# Fitting a nanobody to an HPF/RaiA family protein

A phenylalanine juts from a helix, with a leucine next door and charged side chains nearby. This oily patch belongs to our target, an HPF/RaiA family ribosome-associated protein from a Phycisphaeraceae bacterium. The binder is a 120-residue nanobody. Nothing here is measured: every structure and outcome is a prediction.

Target sequence: MKINVRSRTSQVTPSIREWAERRVLFALGQFSARLRVVHVCLSDENGPKGGADQRCLMEARMTPGRGVVAEDRDPDLYAAVSRAAERLGRRVREGLDRERSARRAAPSHRGSRRSGATP

Starting nanobody: EVQLVESGGGLVQPGGSLRLSCTTSTSLSRLFMVGWYRQAPGKQRELVASIFRSGPALYADSMKGRFTISRDNARNTVFLEMNNLTTEDTAVYYCNAFRTTSGGDIESYWGQGTQVTVSS

Here is the predicted structure of the unmutated complex.
């Protein structure tokens, strides 16, 4: 799995890049065998007006499976990243749980999804 | 090809303490992150704590300050000190580590787990 960090509105500092990588691994590391890449997109939603809301949008691209998206906002960019990662982790877990439940319920000839469970 | 070996699990009474160890087959300086996960019967695996090559350790909110993660670089070992244990802490505890390759890929390694049982 890879983690890509970018910003729409400013430079990505080494500090925020490392924080995003830590928080993504903290939330999602146990699912790494099912993740191709996590995209992290940062933006300042209020611009030059001050009192900015920082936005963190994350997309987990699964293998196999559909992409999972989460976002959060906070005046503090580090907090926005932390909560977005936590939300993404919860949504990825929920998607994998649904796959596991579907596999256990499937008839014998419906087993095309052999890689479904997390470790 | 990193091997992780957990030890220190066992049976303990409520209110008791245990110290788990995870010994790695490589220098801890080569690992981006080492963490402890746990899995209780019928539940999903959950993160307990992580320690990084640099920067502060991170803890799951559910720990409530009862658990401490630490490392001994000379012995290639990461510890989880667990205090004031309750029956809700009964689980298999897994050591996990991540290494970043030169290509930017993140490789994951898992131990076999150690059982912790909190029972009167």
């Amino acid at each position: 799995m890879k983690i890509n960090v970018r910003s729409r509105t400013s430079q990505v500092t080494p500090s925020i890049r490392e924080w995003a990588e830590r928080r993504v691994l903290f939330a999602l590391g146990q699912f790494s065998a099912r993740l191709r890449v996590v995209h992290v997109c940062l933006s300042d939603e209020n611009g030059p007006k001050g009192g900015a809301d920082q936005r963190c949008l994350m997309e987990a691209r699964m293998t196999p499976g559909r992409g999972v998206v989460a976002e959060d906002r906070d005046p503090d960019l580090y907090a926005a990243v932390s909560r977005a990662a936590e939300r993404l982790g919860r949504r990825v877990r929920e998607g994998l749980d649904r796959e596991r439940s579907a596999r256990r319920a499937a008839p014998s000839h419906r087993g095309s999804r052999r890689s479904g469970a997390t470790p | 090809e990193v091997q992780l070996v957990e030890s220190g699990g066992g049976l303990v009474q409520p209110g008791g303490s245990l110290r788990l160890s995870c010994t790695t087959s490589t220098s801890l300086s080569r690992l981006f992150m080492v963490g402890w996960y746990r899995q209780a019967p019928g539940k999903q695996r959950e993160l307990v704590a992580s320690i990084f090559r640099s920067g502060p350790a991170l803890y799951a909110d559910s720990m409530k300050g009862r658990f401490t993660i630490s490392r001994d670089n000379a012995r290639n070992t990461v510890f989880l000190e667990m205090n004031n244990l309750t029956t809700e802490d009964t689980a298999v505890y897994y050591c996990n580590a991540f290494r970043t390759t030169s290509g930017g890929d993140i490789e994951s390694y898992w131990g076999q787990g150690t059982q912790v049982t909190v029972s009167s």

Numbering runs sequentially along each chain, without an antibody scheme. Initially, binder L47, S50 and L58 surround target F26, while binder F32, M33, F98 and I106 gather around target L25. Each mutant is built on and compared with the best design so far, called the reference.

## 1. F98L+D105E

Predicted binding after F98L+D105E is on par with the reference, so neither mutation is kept. In CDR3, the smaller leucine holds target L25 but lets go of G29. The longer E105 adds a salt bridge to target K2 and a hydrogen bond to the M1 backbone. Loss and gain may cancel.

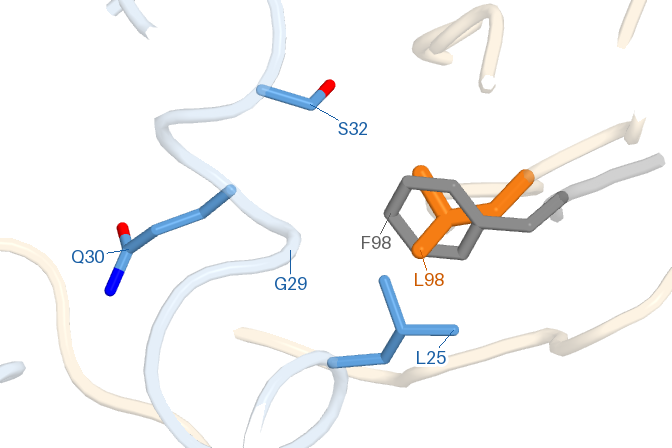
F98L beside target L25 and G29, with the old side chain gray, the new one orange and target residues blue. Throughout, dashed lines are the polar contacts of just the one model drawn; a bond that most other predictions lack is treated as absent in the text.

## 2. S50I+Y59R

In a word, the prediction for S50I+Y59R is worse. In CDR2, position 50 rests against target F26 as either serine or isoleucine, and position 59 only grazes it before and after. These contacts don't explain the drop.

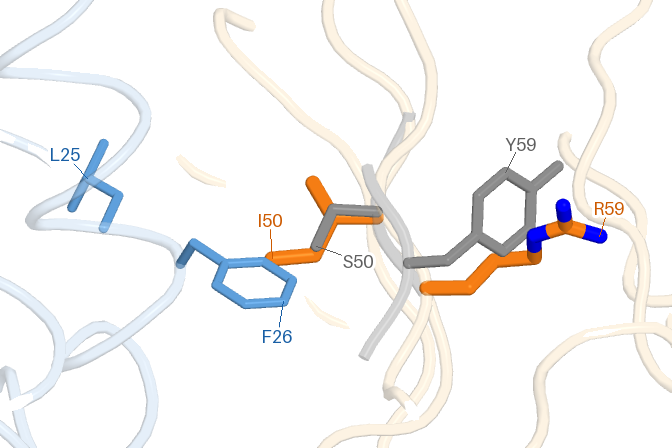
S50I+Y59R near target L25 and F26.

## 3. L58I+F98Y

With L58I+F98Y, the complex is predicted to form far less readily. Binder L58 normally lies against target F26, and F98 against target L25 and G29. The mutant cannot be placed reliably, so neither mutation can be singled out.

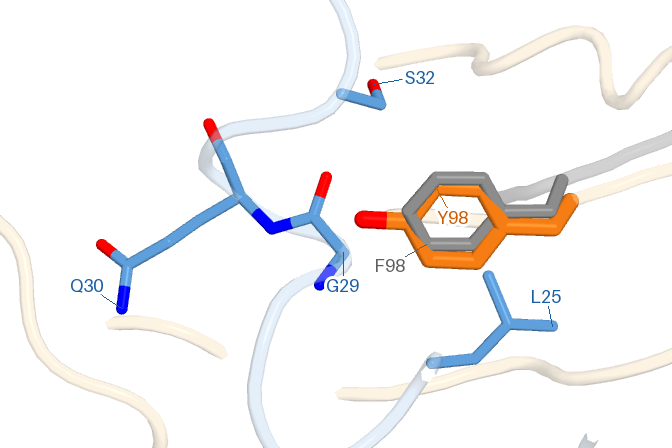
F98Y with target L25, G29, Q30 and S32.

## 4. S54T+D105N

Computed affinity following S54T+D105N is roughly maintained, and the reference stays. In CDR2, threonine retains the backbone hydrogen bond to target R22 and adds bonds to E18 and R22. Uncharged N105 loosens its contact with target K2, perhaps offsetting that gain.

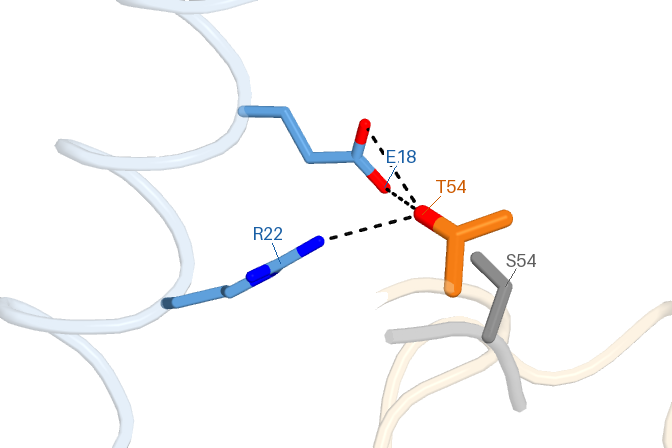
S54T beside target E18 and R22.

## 5. T100R

Predicted binding after T100R is better than the reference's. This CDR3 threonine has no stable partner, whereas the long, positive arginine reaches target E21 in a salt bridge, the likely source of the gain. Binder S54 also picks up a hydrogen bond to target R22. This mutant becomes the reference.

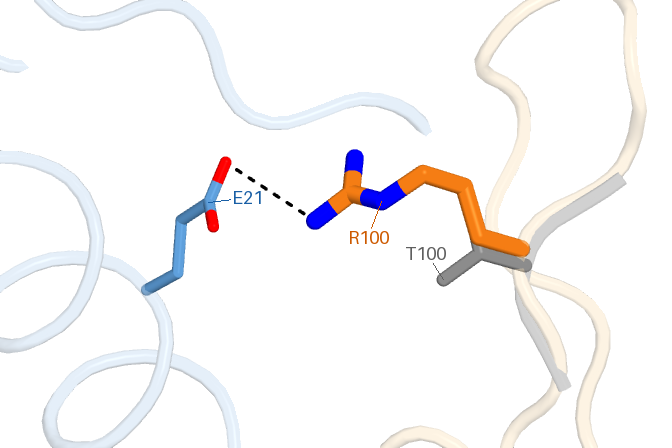
T100R with target E21.

## 6. S50M+F52W+F98Y+R100F

The computed verdict on S50M+F52W+F98Y+R100F is neutral, leaving the reference unchanged. M50 and W52 keep their respective target partners, F26 and R22. The Y98 hydroxyl can donate and accept hydrogen bonds, and the residue gains them with the target backbone at G29 and Q30. Meanwhile, F100 trades the salt bridge to target E21 for packing, and binder S54 loses bonds to target E18 and R22. These changes may balance.

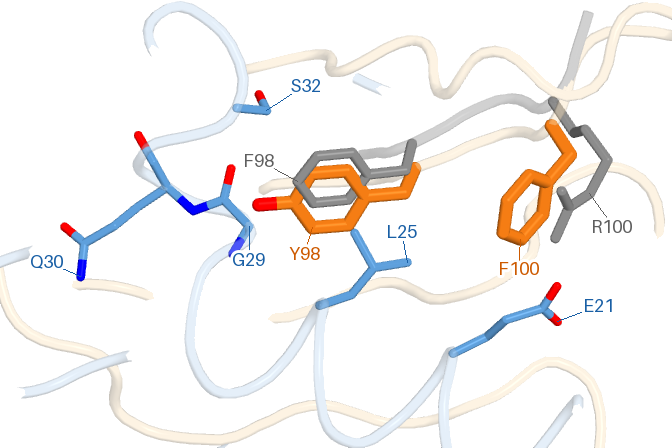
F98Y+R100F among target E21, L25, G29 and Q30.

## 7. A57P+L58M+G103S+D105E

With A57P+L58M+G103S+D105E, the complex is expected to form more readily, and all four carry forward. In CDR2, M58 stays on target R23 and F26 but leaves W19, while position 57 still has no lasting contact. In CDR3, S103 gives up a backbone hydrogen bond to target K2, and E105 swaps a K2 salt bridge for a bond to the target's M1 backbone. The contacts don't account for the gain, though proline might stiffen CDR2 helpfully.

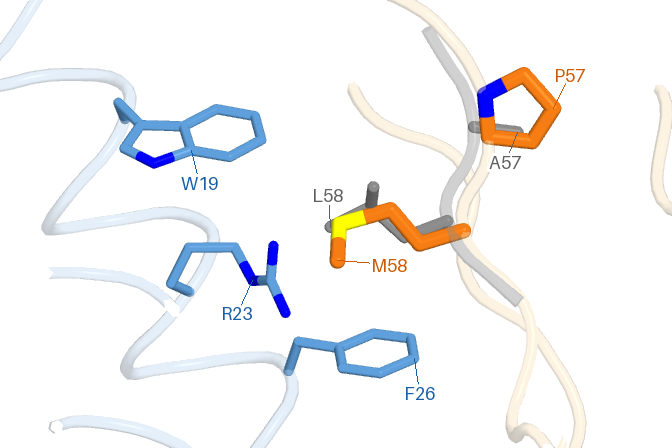
A57P+L58M near target W19, R23 and F26.

## 8. S108I

Modelled affinity following S108I decreases. The CDR3 serine only brushes target S32, while isoleucine presses against it, and binder E105 gains a salt bridge to target K2. Despite the added contact, a branched, oily group may be a poor neighbor for this polar spot.

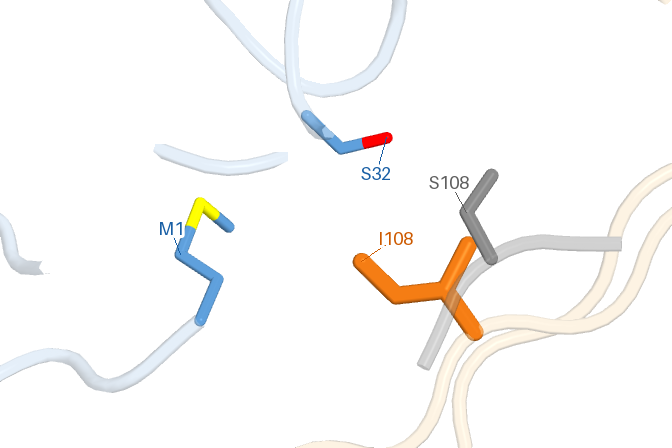
S108I with target M1 and S32.

## 9. M33T+F52Y+F98L+R100V

Predicted binding after M33T+F52Y+F98L+R100V is far worse, and no dependable binding geometry emerges. In the reference, M33 and F98 cover target L25, F52 meets target R22, and R100 pairs with target E21. Trimming the cover on L25 while removing that charge may be too much at once.

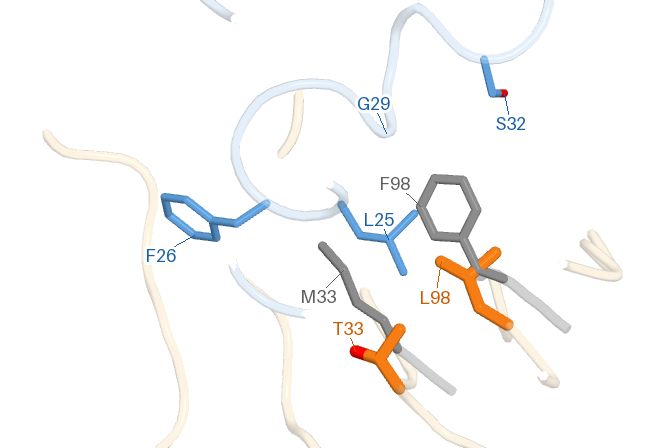
M33T+F98L around target L25, F26 and G29.

## 10. F32W+S50T

Summed up in a word, F32W+S50T is predicted to be neutral, and it is not kept. In CDR1, tryptophan retains target E21 and L25 but loses R22. T50 sits against target F26 just as serine does. Both preserve their side chain's character, which may be why little changes.

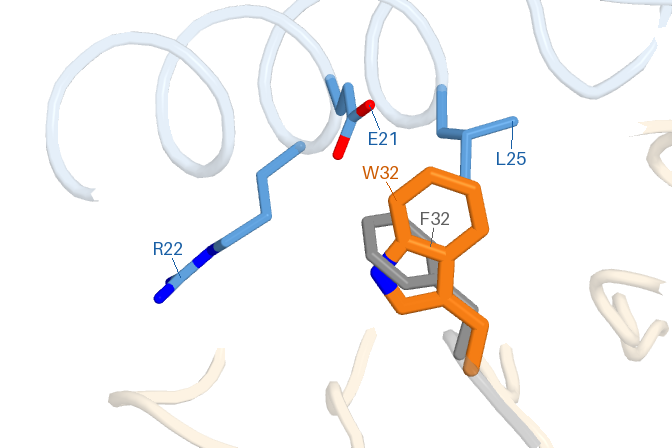
F32W beside target E21, R22 and L25.

## 11. F52E+E105L

With F52E+E105L, the modelled complex forms far less readily. E52 gains a salt bridge to target R22, but binder S50 leaves target F26, and S54 loses hydrogen bonds to target E18 and R22. L105 still touches target K2 but drops the bond to the M1 backbone. One new charge pair apparently cannot repay these losses.

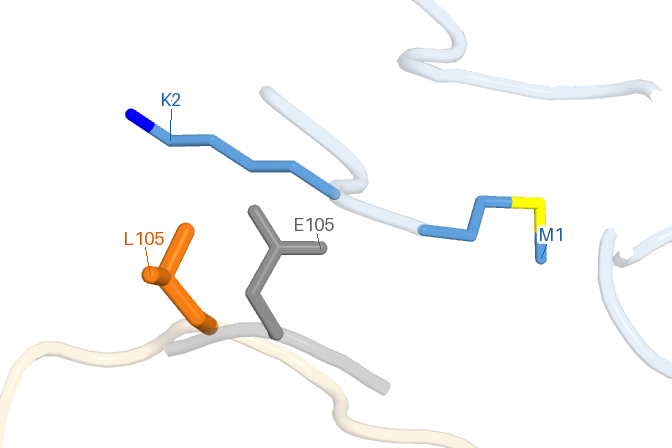
E105L with target M1 and K2.

## 12. F52E+S54Y+F98H+I106P

Predicted affinity following F52E+S54Y+F98H+I106P falls sharply, with no trustworthy placement to inspect. The original residues engage target E18 and R22 from CDR2, and target M1, I3, L25 and G29 from CDR3. Proline lacks an amide hydrogen and constrains the chain, so it could disrupt the backbone pairing of binder I106 with target M1, though any of the four may contribute.

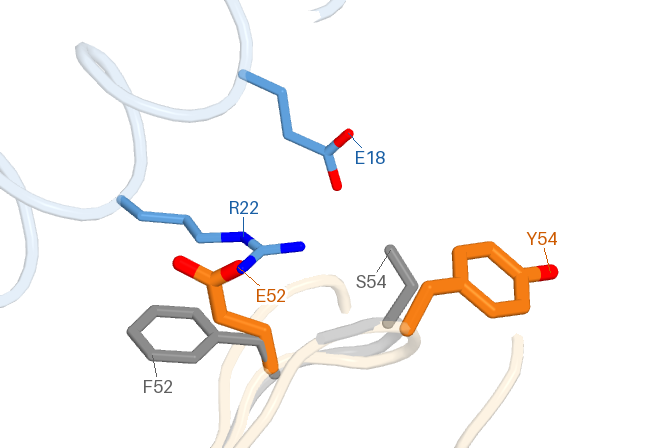
F52E+S54Y laid onto the reference pose, near target E18 and R22.

## 13. F98A+G104Y

Computed binding after F98A+G104Y is worse than the reference's. Where glycine skims target K2, Y104 pairs backbone to backbone with target I3. But A98 hardly reaches target L25, binder M33 loses L25 too, and S50 leaves target F26. Thinner packing on the oily patch probably outweighs the new bond.

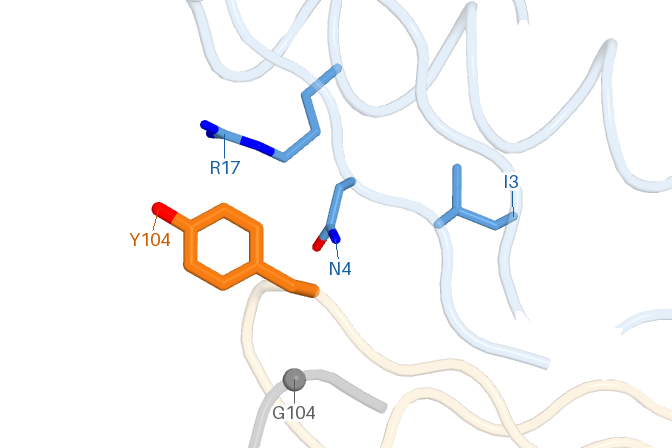
G104Y near target I3, N4 and R17, with the old binder laid onto the new pose.

## 14. M58W

The short prediction for M58W is much worse. Methionine lies against target R23 and F26, whereas tryptophan keeps only F26. The binder shifts, and its S54 loses a hydrogen bond to target R22. This lone mutation suggests that a rigid double ring cannot fit where a flexible chain does.

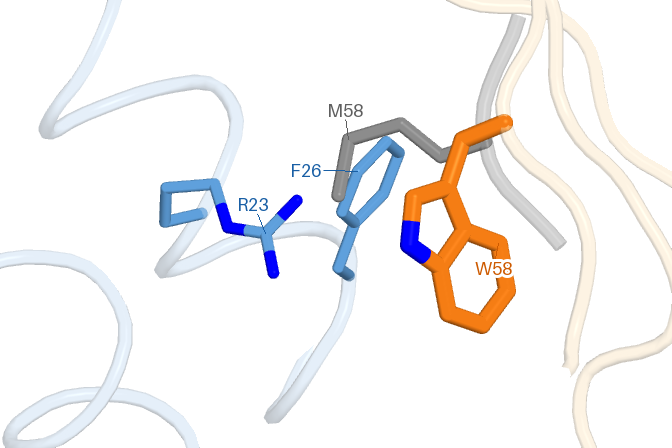
M58W beside target R23 and F26.

## 15. S50I+F52I+F98W+S103A

With S50I+F52I+F98W+S103A, the complex is predicted to form less readily. W98 keeps target L25 but trades G29 for M1 and I3, and the binder moves. I52 stays on target R22, I50 only grazes target L25 and F26, and A103 loses its light touch on target K2. Binder S54 sheds its hydrogen bonds to target E18 and R22, suggesting that the move unseats CDR2.

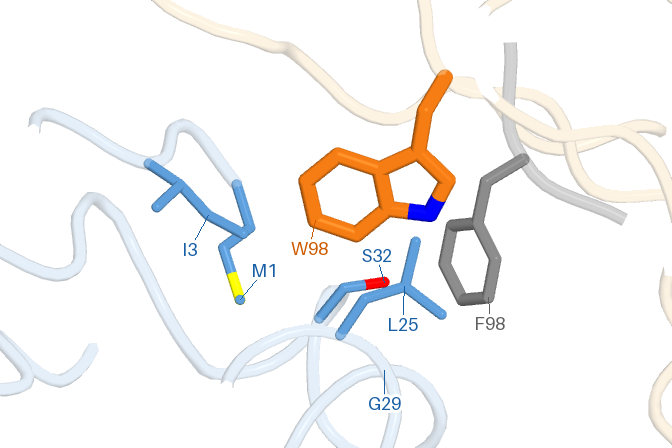
F98W among target M1, I3, L25 and G29.

## 16. F98L+S108G

Computed affinity following F98L+S108G increases, and both mutations join the reference. L98 keeps target L25 and G29, while G108 turns a faint contact with target S32 into a backbone hydrogen bond. Binder S54 loses one bond to target R22. Glycine may let the backbone approach more closely, consistent with the setback from S108I, but its effect is not isolated.

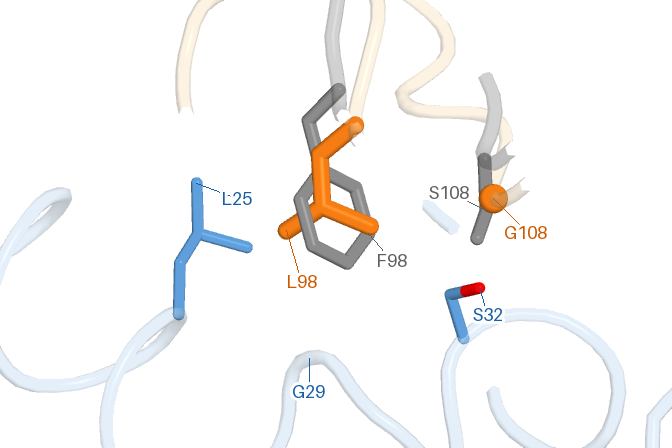
F98L+S108G with target L25, G29 and S32.

## 17. F32V+E107L

Predicted binding after F32V+E107L is better than the reference's, so both are kept. The compact V32 holds target L25 and releases R22. Position 107 loses its charge and its glancing contact with target S32. Elsewhere, binder M58 gains target W19, which may reflect better seating, though the mutated positions offer no clear explanation.

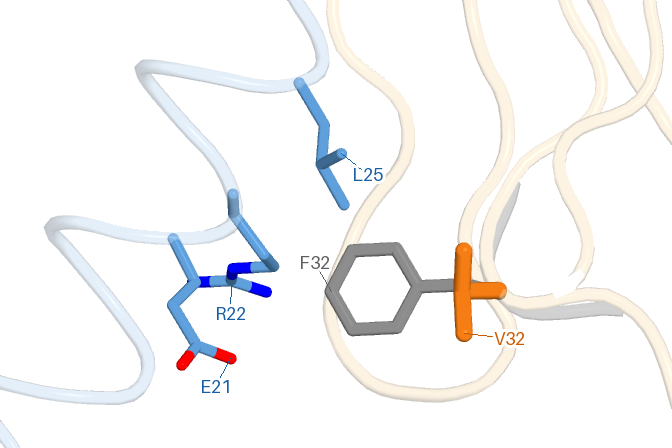
F32V near target E21, R22 and L25.

## What this target wants

The best design carries F32V+A57P+L58M+F98L+T100R+G103S+D105E+E107L+S108G. It is predicted to bind far better than the start, with a confidently modelled interface.

Final nanobody: EVQLVESGGGLVQPGGSLRLSCTTSTSLSRLVMVGWYRQAPGKQRELVASIFRSGPPMYADSMKGRFTISRDNARNTVFLEMNNLTTEDTAVYYCNALRRTSSGEILGYWGQGTQVTVSS

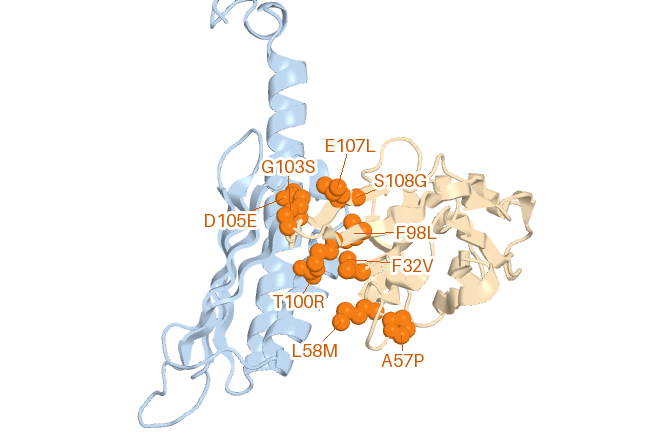
The final complex, with the target pale blue, the binder pale orange and side chains that differ from the start as orange spheres.

The predictions favor moderately sized hydrophobic side chains over target L25, supplied by binder V32, M33, L98 and I106. Around target F26, they favor binder L47, a small residue at 50, aromatic F52 and flexible M58.

Polar contacts frame this core. Positive R100 pairs with target E21, the only gain traced to a single mutation. Binder S54 hydrogen bonds to target E18 and R22, and the I106 backbone pairs with target M1. From the framework, Y37 and W110 flank target Q30, while Q44 bonds to target R93 and D97.

The predictions argue most directly against tryptophan at binder position 58 and isoleucine at 108. Combined mutants also cast doubt on isoleucine at 50, glutamate at 52, alanine or tryptophan at 98, and proline at 106. Above all, they favor adding contacts only while the packing on target L25 and F26 stays intact.